A phenylalanine in a loop of the target, flanked by aspartate and proline, offered an aromatic surface at a site otherwise rich in polar side chains. The target was a lipocalin-like protein from Gillisia, possibly a single domain of it, and the design was an 84-residue minibinder. All structures and all shifts in binding described here came from computation, and none from experiment.

Target sequence: MRNLFLIFSICLLASCSNDDEAIPNIENIYGSWEKAESISAEQFDLDSTYSYSAKQVLKLNRDNSFEWLIYVTNSESGEIIGYRQKETGTFSQNENVLSFNLDRFEPEQDATSSSYKLTALENLMLTDQNITMNYKFKLLTSIKTLFFDFPSCSSNNTCRADFELNKVD

Starting binder: MKRLRAFKVEGYPNIRAYILEDDDGRRILEAEWTQGENSITISIPGDEDDLAELARRVKRHASMEPPGDDITKSDLIEEEEEED

Modelled complex:
Amino acid sequence: MRNLFLIFSICLLASCSNDDEAIPNIENIYGSWEKAESISAEQFDLDSTYSYSAKQVLKLNRDNSFEWLIYVTNSESGEIIGYRQKETGTFSQNENVLSFNLDRFEPEQDATSSSYKLTALENLMLTDQNITMNYKFKLLTSIKTLFFDFPSCSSNNTCRADFELNKVD
Amino acid sequence: MKRLRAFKVEGYPNIRAYILEDDDGRRILEAEWTQGENSITISIPGDEDDLAELARRVKRHASMEPPGDDITKSDLIEEEEEED
Repeated sequence: MRNLFLIFSICLLASCSNDDEAIPNIENIYGSWEKAESISAEQFDLDSTYSYSAKQVLKLNRDNSFEWLIYVTNSESGEIIGYRQKETGTFSQNENVLSFNLDRFEPEQDATSSSYKLTALENLMLTDQNITMNYKFKLLTSIKTLFFDFPSCSSNNTCRADFELNKVD
Repeated sequence: MKRLRAFKVEGYPNIRAYILEDDDGRRILEAEWTQGENSITISIPGDEDDLAELARRVKRHASMEPPGDDITKSDLIEEEEEED
């Protein structure tokens, strides 16, 4: 690791220690990261006799391109039921923030529906362009976890909870 | 890029909306959601009448919720900038 000039010209704090709060080394950020969580069939208007998982896969490429997919699987078989979202673009790191510039693709919208829509990957439609997304993060290298840090806020705000993705080779 | 007008969004204190002017004098709409050091921003050319829709789009990206609550033009509260 370069301890005089960090990749992003951030202050010299990187050391050999296992400090999970240190400024992450970009070389450990490249790769594929995933999260899976149980979801209700009702959220996606699905057959409630089966169990489902929502999966996120974030690919952070060495050319600084990225892809972030969200899709639903049958929890037992692993079969992909359909895709909720794709985001693609570029990313960069500034200290403990990952910055994304992206386009977002979604299933065809239905303004009257309260459930999430799913479709085949090739049928995702461009819905928004030129989005800038800045996420504060930690890299927990000892357990290969990419953690996105959202501080708590008031109940009347649009607030997100922390979430984490695990390295997939 | 020059900020011309700024708006709060009633009911959504962590969303802001702006009318900007680019270097060519064109109107740019911008909406931004923030939570601590986290943010999502969308900037597009457009008419003031579309600003509420842009704020609604940013809200949807931030919440990752299905379509639901809407932000309307009456929810935009213009902030007054008085300094110099």

That phenylalanine was the target's Phe150, met by the binder's Trp33, Gln35 and Asn38. The binder's fourth strand paired with the target's strand at Thr132 and Asn134, its helix faced Arg104, Glu106 and Asp128, and the following loop lay along Ser114 to Tyr116. Throughout, residues numbered up to 67 belong to the binder and higher ones to the target. The starting binder served as the first working design.

The first mutant, G11K with R60N and A62W, came out level in the prediction, so the working design stayed. Asn60 gave up the arginine's salt bridge to the target's Glu106, while Trp62 leaned on Arg160, which alanine had only grazed. Lys11 remained peripheral. The new packing may have offset the lost polar contacts.

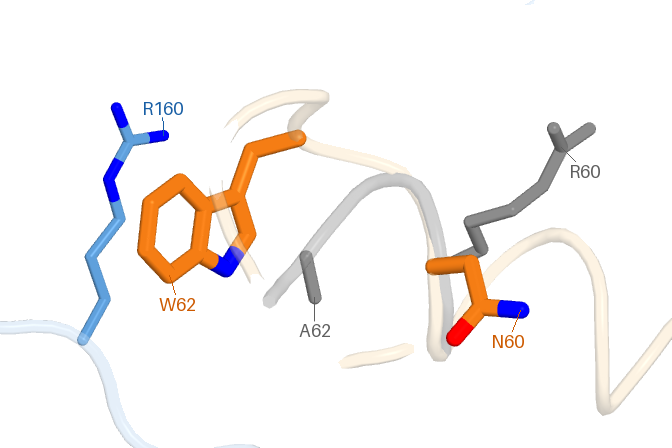
A62W and R60N near the target's Arg160, with the old binder laid onto the new pose, old side chains in gray, new ones in orange and target residues in blue. These views use one predicted model apiece and draw its polar contacts as dashes; the text goes by what most predictions agree on, which may be fewer bonds.

H61I and P67L together came out ahead in the prediction and became the working design. Ile61 lost the histidine's hydrogen bonds to the target's Arg104 and Asp128, and its contact with Ile131, but still rested against both charged residues. In the loop, Leu67 settled against Ala111, Ser113 and Ser114, where proline had made only glancing contact. Added nonpolar packing plausibly helped, though neither swap was tested alone.

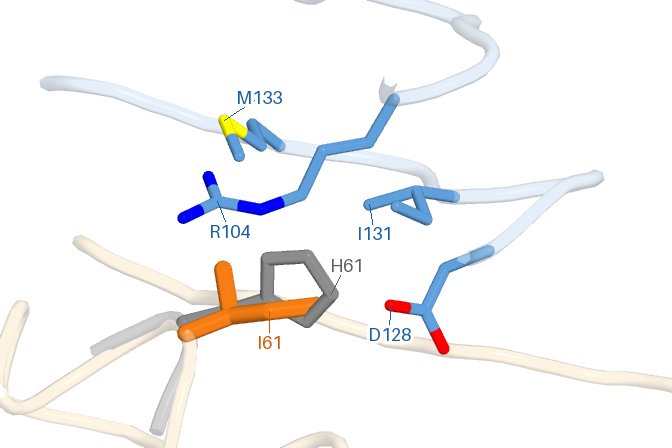
H61I among the target's Arg104, Asp128, Ile131 and Met133.

The prediction hardly moved for N14D with S43D, and neither swap was kept. Loop residue Asp14 met the target's Asn157 and hydrogen-bonded to the backbone of Thr158, which Asn14 had just brushed. Asp43 gained a backbone hydrogen bond to Asn130, a bond that required no particular side chain.

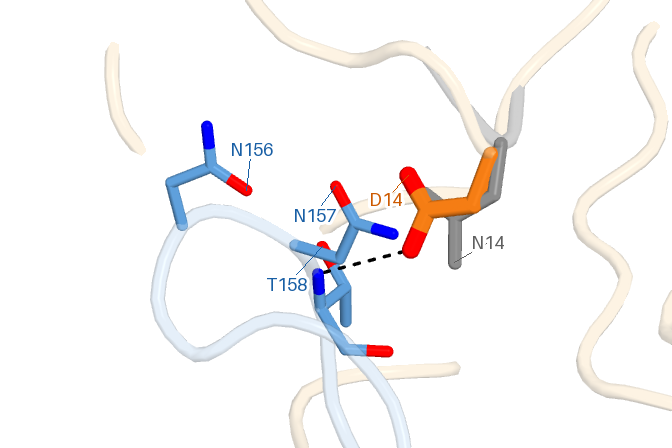
N14D beside the target's Asn156, Asn157 and Thr158.

N38Q, K59P and P66A came out far behind in the prediction. Gln38 preserved the asparagine's hydrogen bonds to the target's backbone at Lys136 and Asp149. Ala66, however, lost the proline's hold on Ser114, Ser115 and Tyr116, and neighboring Leu67 slipped too. Pro59 gained contact with Thr158 but, lacking an amide hydrogen, may have strained the helix.

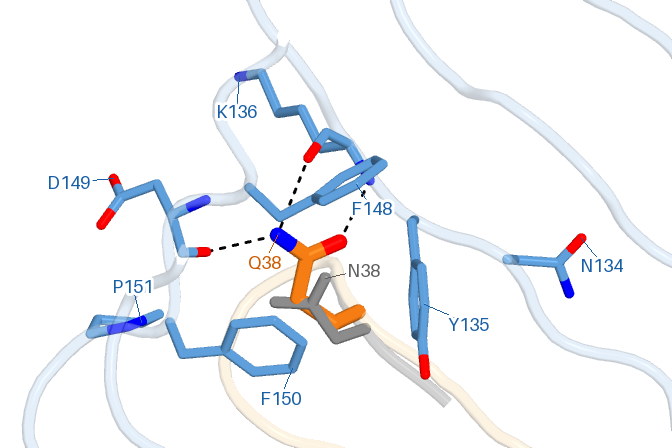
N38Q near the target's Tyr135, Lys136, Asp149 and Phe150.

A large predicted loss followed N14M, R57F and L67P. On the helix, Phe57 could not replace the arginine's salt bridge to the target's Asp128, although Arg60 picked one up. Restoring proline at 67 removed the leucine's contacts with Ala111, Ser113 and Ser114. Met14 reached Cys153 and Cys159, evidently without making up the difference.

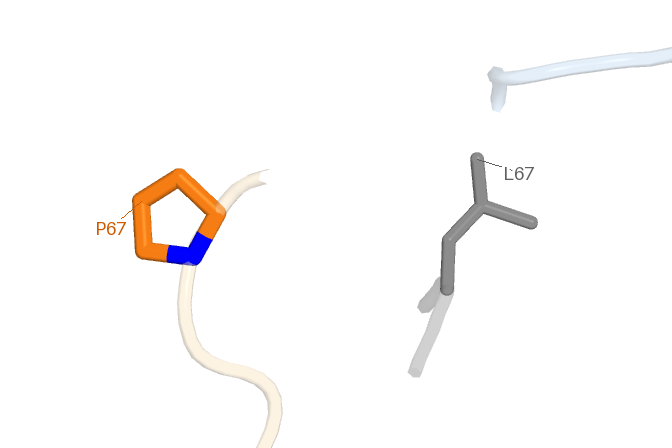
L67P, with the old binder laid onto the new pose and no target residue near enough to draw.

The mutant combining Q35V, N38T and L67F fell well behind in the prediction. Gln35, on the third strand, had hydrogen-bonded to the target's backbone at Pro151 and Arg160 while lying against Phe150 and Cys159; valine retained only a contact with Pro151. Thr38 kept the bond to Lys136 but lost that to Asp149, and Phe67 shifted to Ser115 and Tyr116. The shorter, branched side chains probably could not replace the amides' reach.

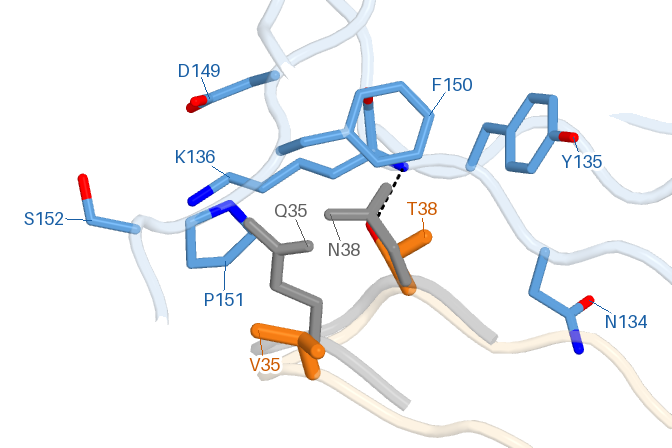
N38T and Q35V near the target's Lys136, Asp149, Phe150 and Pro151.

N38Q paired with R57K came out plainly behind in the prediction. Gln38 again kept its hydrogen bonds and added contact with the target's Lys136, and Lys57 still formed a salt bridge with Asp128. The contacts did not explain the loss.

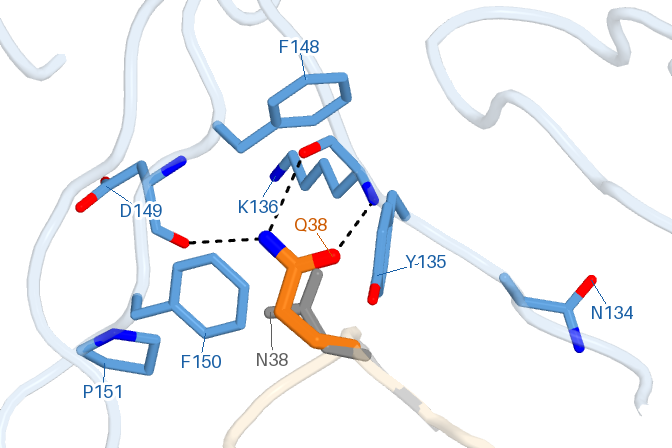
N38Q beside the target's Tyr135, Lys136, Asp149 and Phe150.

With I15F, T41V and R57Y, the mutant dropped far behind in the prediction, and no reliable binding arrangement emerged. Previously, Thr41 had paired its backbone with the target's Thr132, Arg57 had bridged to Asp128, and Ile15, on the second strand, had scarcely reached Thr158. Losing the charge or disturbing the binder's sheet could have been responsible, but there were no dependable new contacts to check.

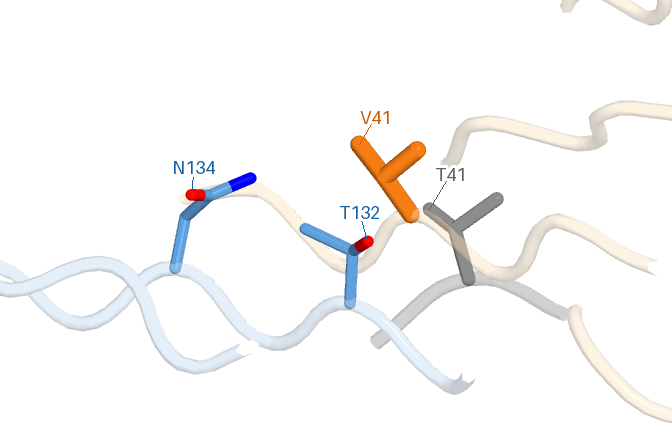
T41V opposite the target's Thr132 and Asn134.

I15P, S43F and A62D also finished far behind, with the prediction unable to place the binder convincingly. The original residues had only skimmed the target's Thr158, Asn130 and Arg160, respectively. Since little direct contact was at stake, damage to the fold seemed possible, particularly from proline in a strand.

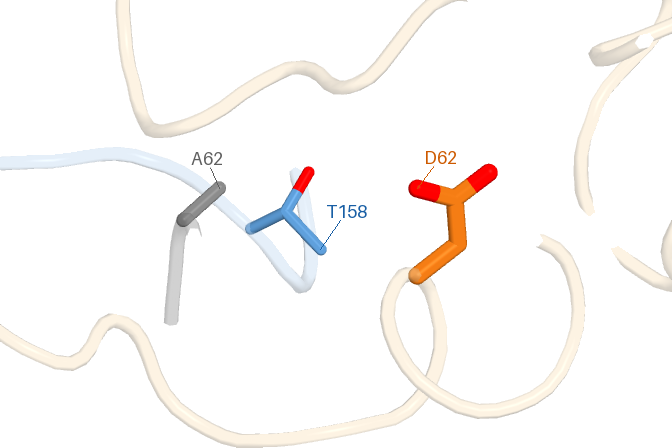
A62D near the target's Thr158, with the mutant laid onto the earlier design's pose.

R60N with A62L came out behind in the prediction. Asn60 removed a positive charge from near the target's Arg84 and Arg104, but also forfeited the Glu106 salt bridge and found no lasting partner. Leu62 pressed against Arg160 as Met64 lost that contact, so the helix may have gained little in return.

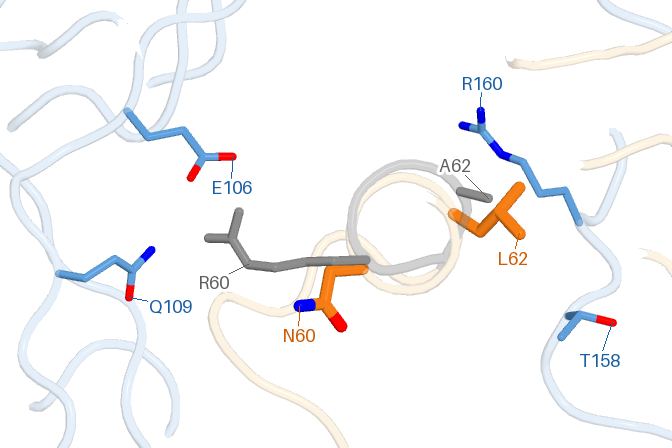
R60N and A62L near the target's Glu106, Gln109, Thr158 and Arg160.

The prediction put N38Q with I40G far behind. Gln38 behaved as before, whereas Gly40 gave up most of the isoleucine's contact with the target's Met133. Glycine likely both stripped away nonpolar surface and loosened the pairing strand, although every mutant carrying N38Q had fallen behind, so the blame could have been shared.

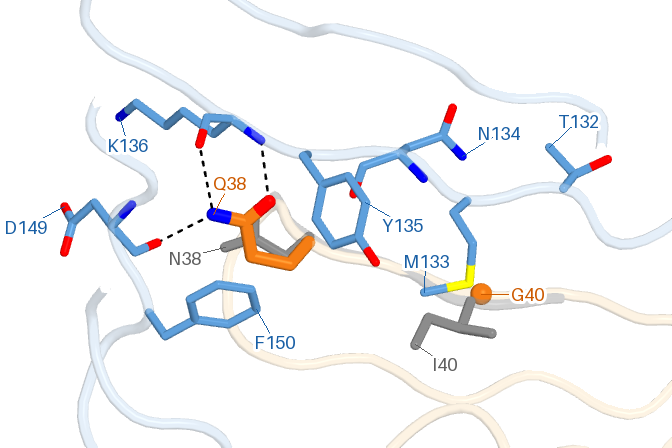
N38Q and I40G along the target's Thr132 to Lys136, with Asp149 and Phe150 nearby.

Y12F, R60H and M64Q came out ahead in the prediction, and this mutant took over as the working design. His60 rested against the target's Glu106 and hydrogen-bonded to it, without the arginine's like-charge approach to Arg84 and Arg104. Gln64 kept the methionine's Arg160 contact and backbone bond to Tyr116 while adding a hydrogen bond to Arg84. Phe12 lost the tyrosine's contact with Asn157, and Leu67 left Ser113 and Ser114. Neutral polar groups appeared to suit this mixed-charge patch, though the swaps were not separated.

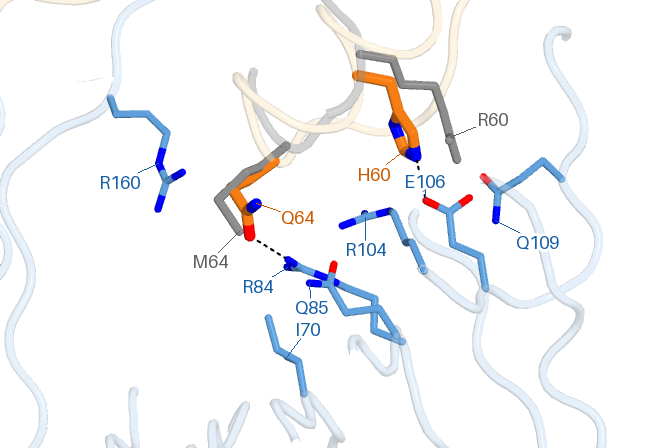
M64Q and R60H near the target's Arg84, Arg104, Glu106 and Arg160.

N14H, S43K and R57K came out about even with the new working design in the prediction and were set aside. Lys57 held the salt bridge to the target's Asp128, losing the arginine's links to Glu106 and Thr127 but also its closeness to positive Arg104. His14 moved from Asn157 and Thr158 to Cys153 and Cys159, and Lys43 lost the backbone bond to Asn130. The tolerance of lysine here hinted that N38Q had caused the earlier loss with R57K.

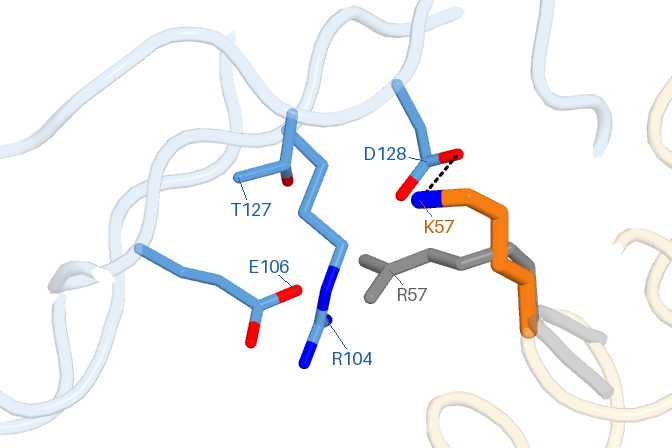
R57K among the target's Arg104, Glu106, Thr127 and Asp128.

For W33E with A62F the prediction was essentially unchanged, as was the working design. Glu33 surrendered the tryptophan's contacts with the target's Phe150 and Arg160 and its hydrogen bond to Thr158. Phe62, however, reached Phe150 and made a backbone hydrogen bond to Arg160. One aromatic ring may have stood in for the other.

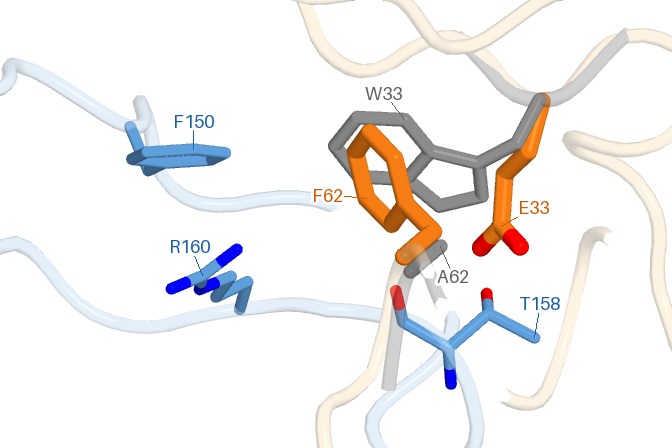
W33E and A62F near the target's Phe150, Thr158 and Arg160.

N14S, I42H and S63L ended neither ahead nor behind in the prediction and were not adopted. His42 kept the isoleucine's contact with the target's Ile131 and added a hydrogen bond to Asp128. Ser14 hydrogen-bonded to Thr158 but left Asn157, while Leu63 lay against Thr158 and Cys159, closer than serine had. Lost packing at Pro13, Trp33 and Ile40 may have cancelled these gains.

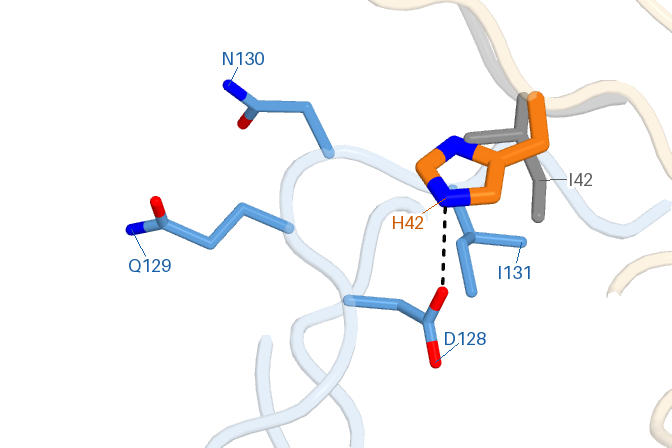
I42H beside the target's Asp128, Gln129, Asn130 and Ile131.

The best design overall carried H61I and P67L together with Y12F, R60H and M64Q. It came out ahead of the starting binder in the prediction, with a confidently modelled interface.

Final binder: MKRLRAFKVEGFPNIRAYILEDDDGRRILEAEWTQGENSITISIPGDEDDLAELARRVKHIASQEPLGDDITKSDLIEEEEEED

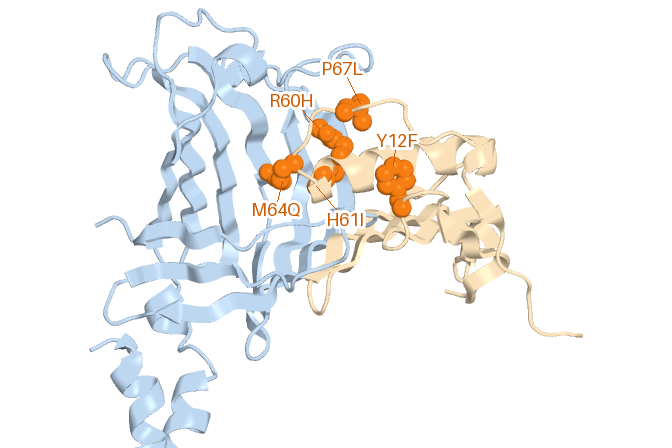
The final complex, with the target in pale blue, the binder in pale orange and side chains differing from the start as orange spheres.

For this target, the predictions favored an intact binder strand at 39 to 43, paired with the target's Asn130 to Asn134, with a nonpolar side chain at 40 against Met133. Around Phe150 they favored Gln35 and Asn38, whose amides reached the target's backbone, and an aromatic ring supplied from 33 or possibly 62. Facing the charged patch, they favored a positive residue at 57 for Asp128, histidine at 60 for Glu106, isoleucine at 61, and glutamine at 64 for Arg84. Pro66 and Leu67 suited the target's Gln109 to Tyr116 loop, while position 14 appeared permissive.

The predictions argued against proline in the binder's strands or helix, glycine at 40, aromatics at 57, and replacing Gln35, Asn38 or Pro66. Because every mutant combined swaps, each of these preferences remained an inference.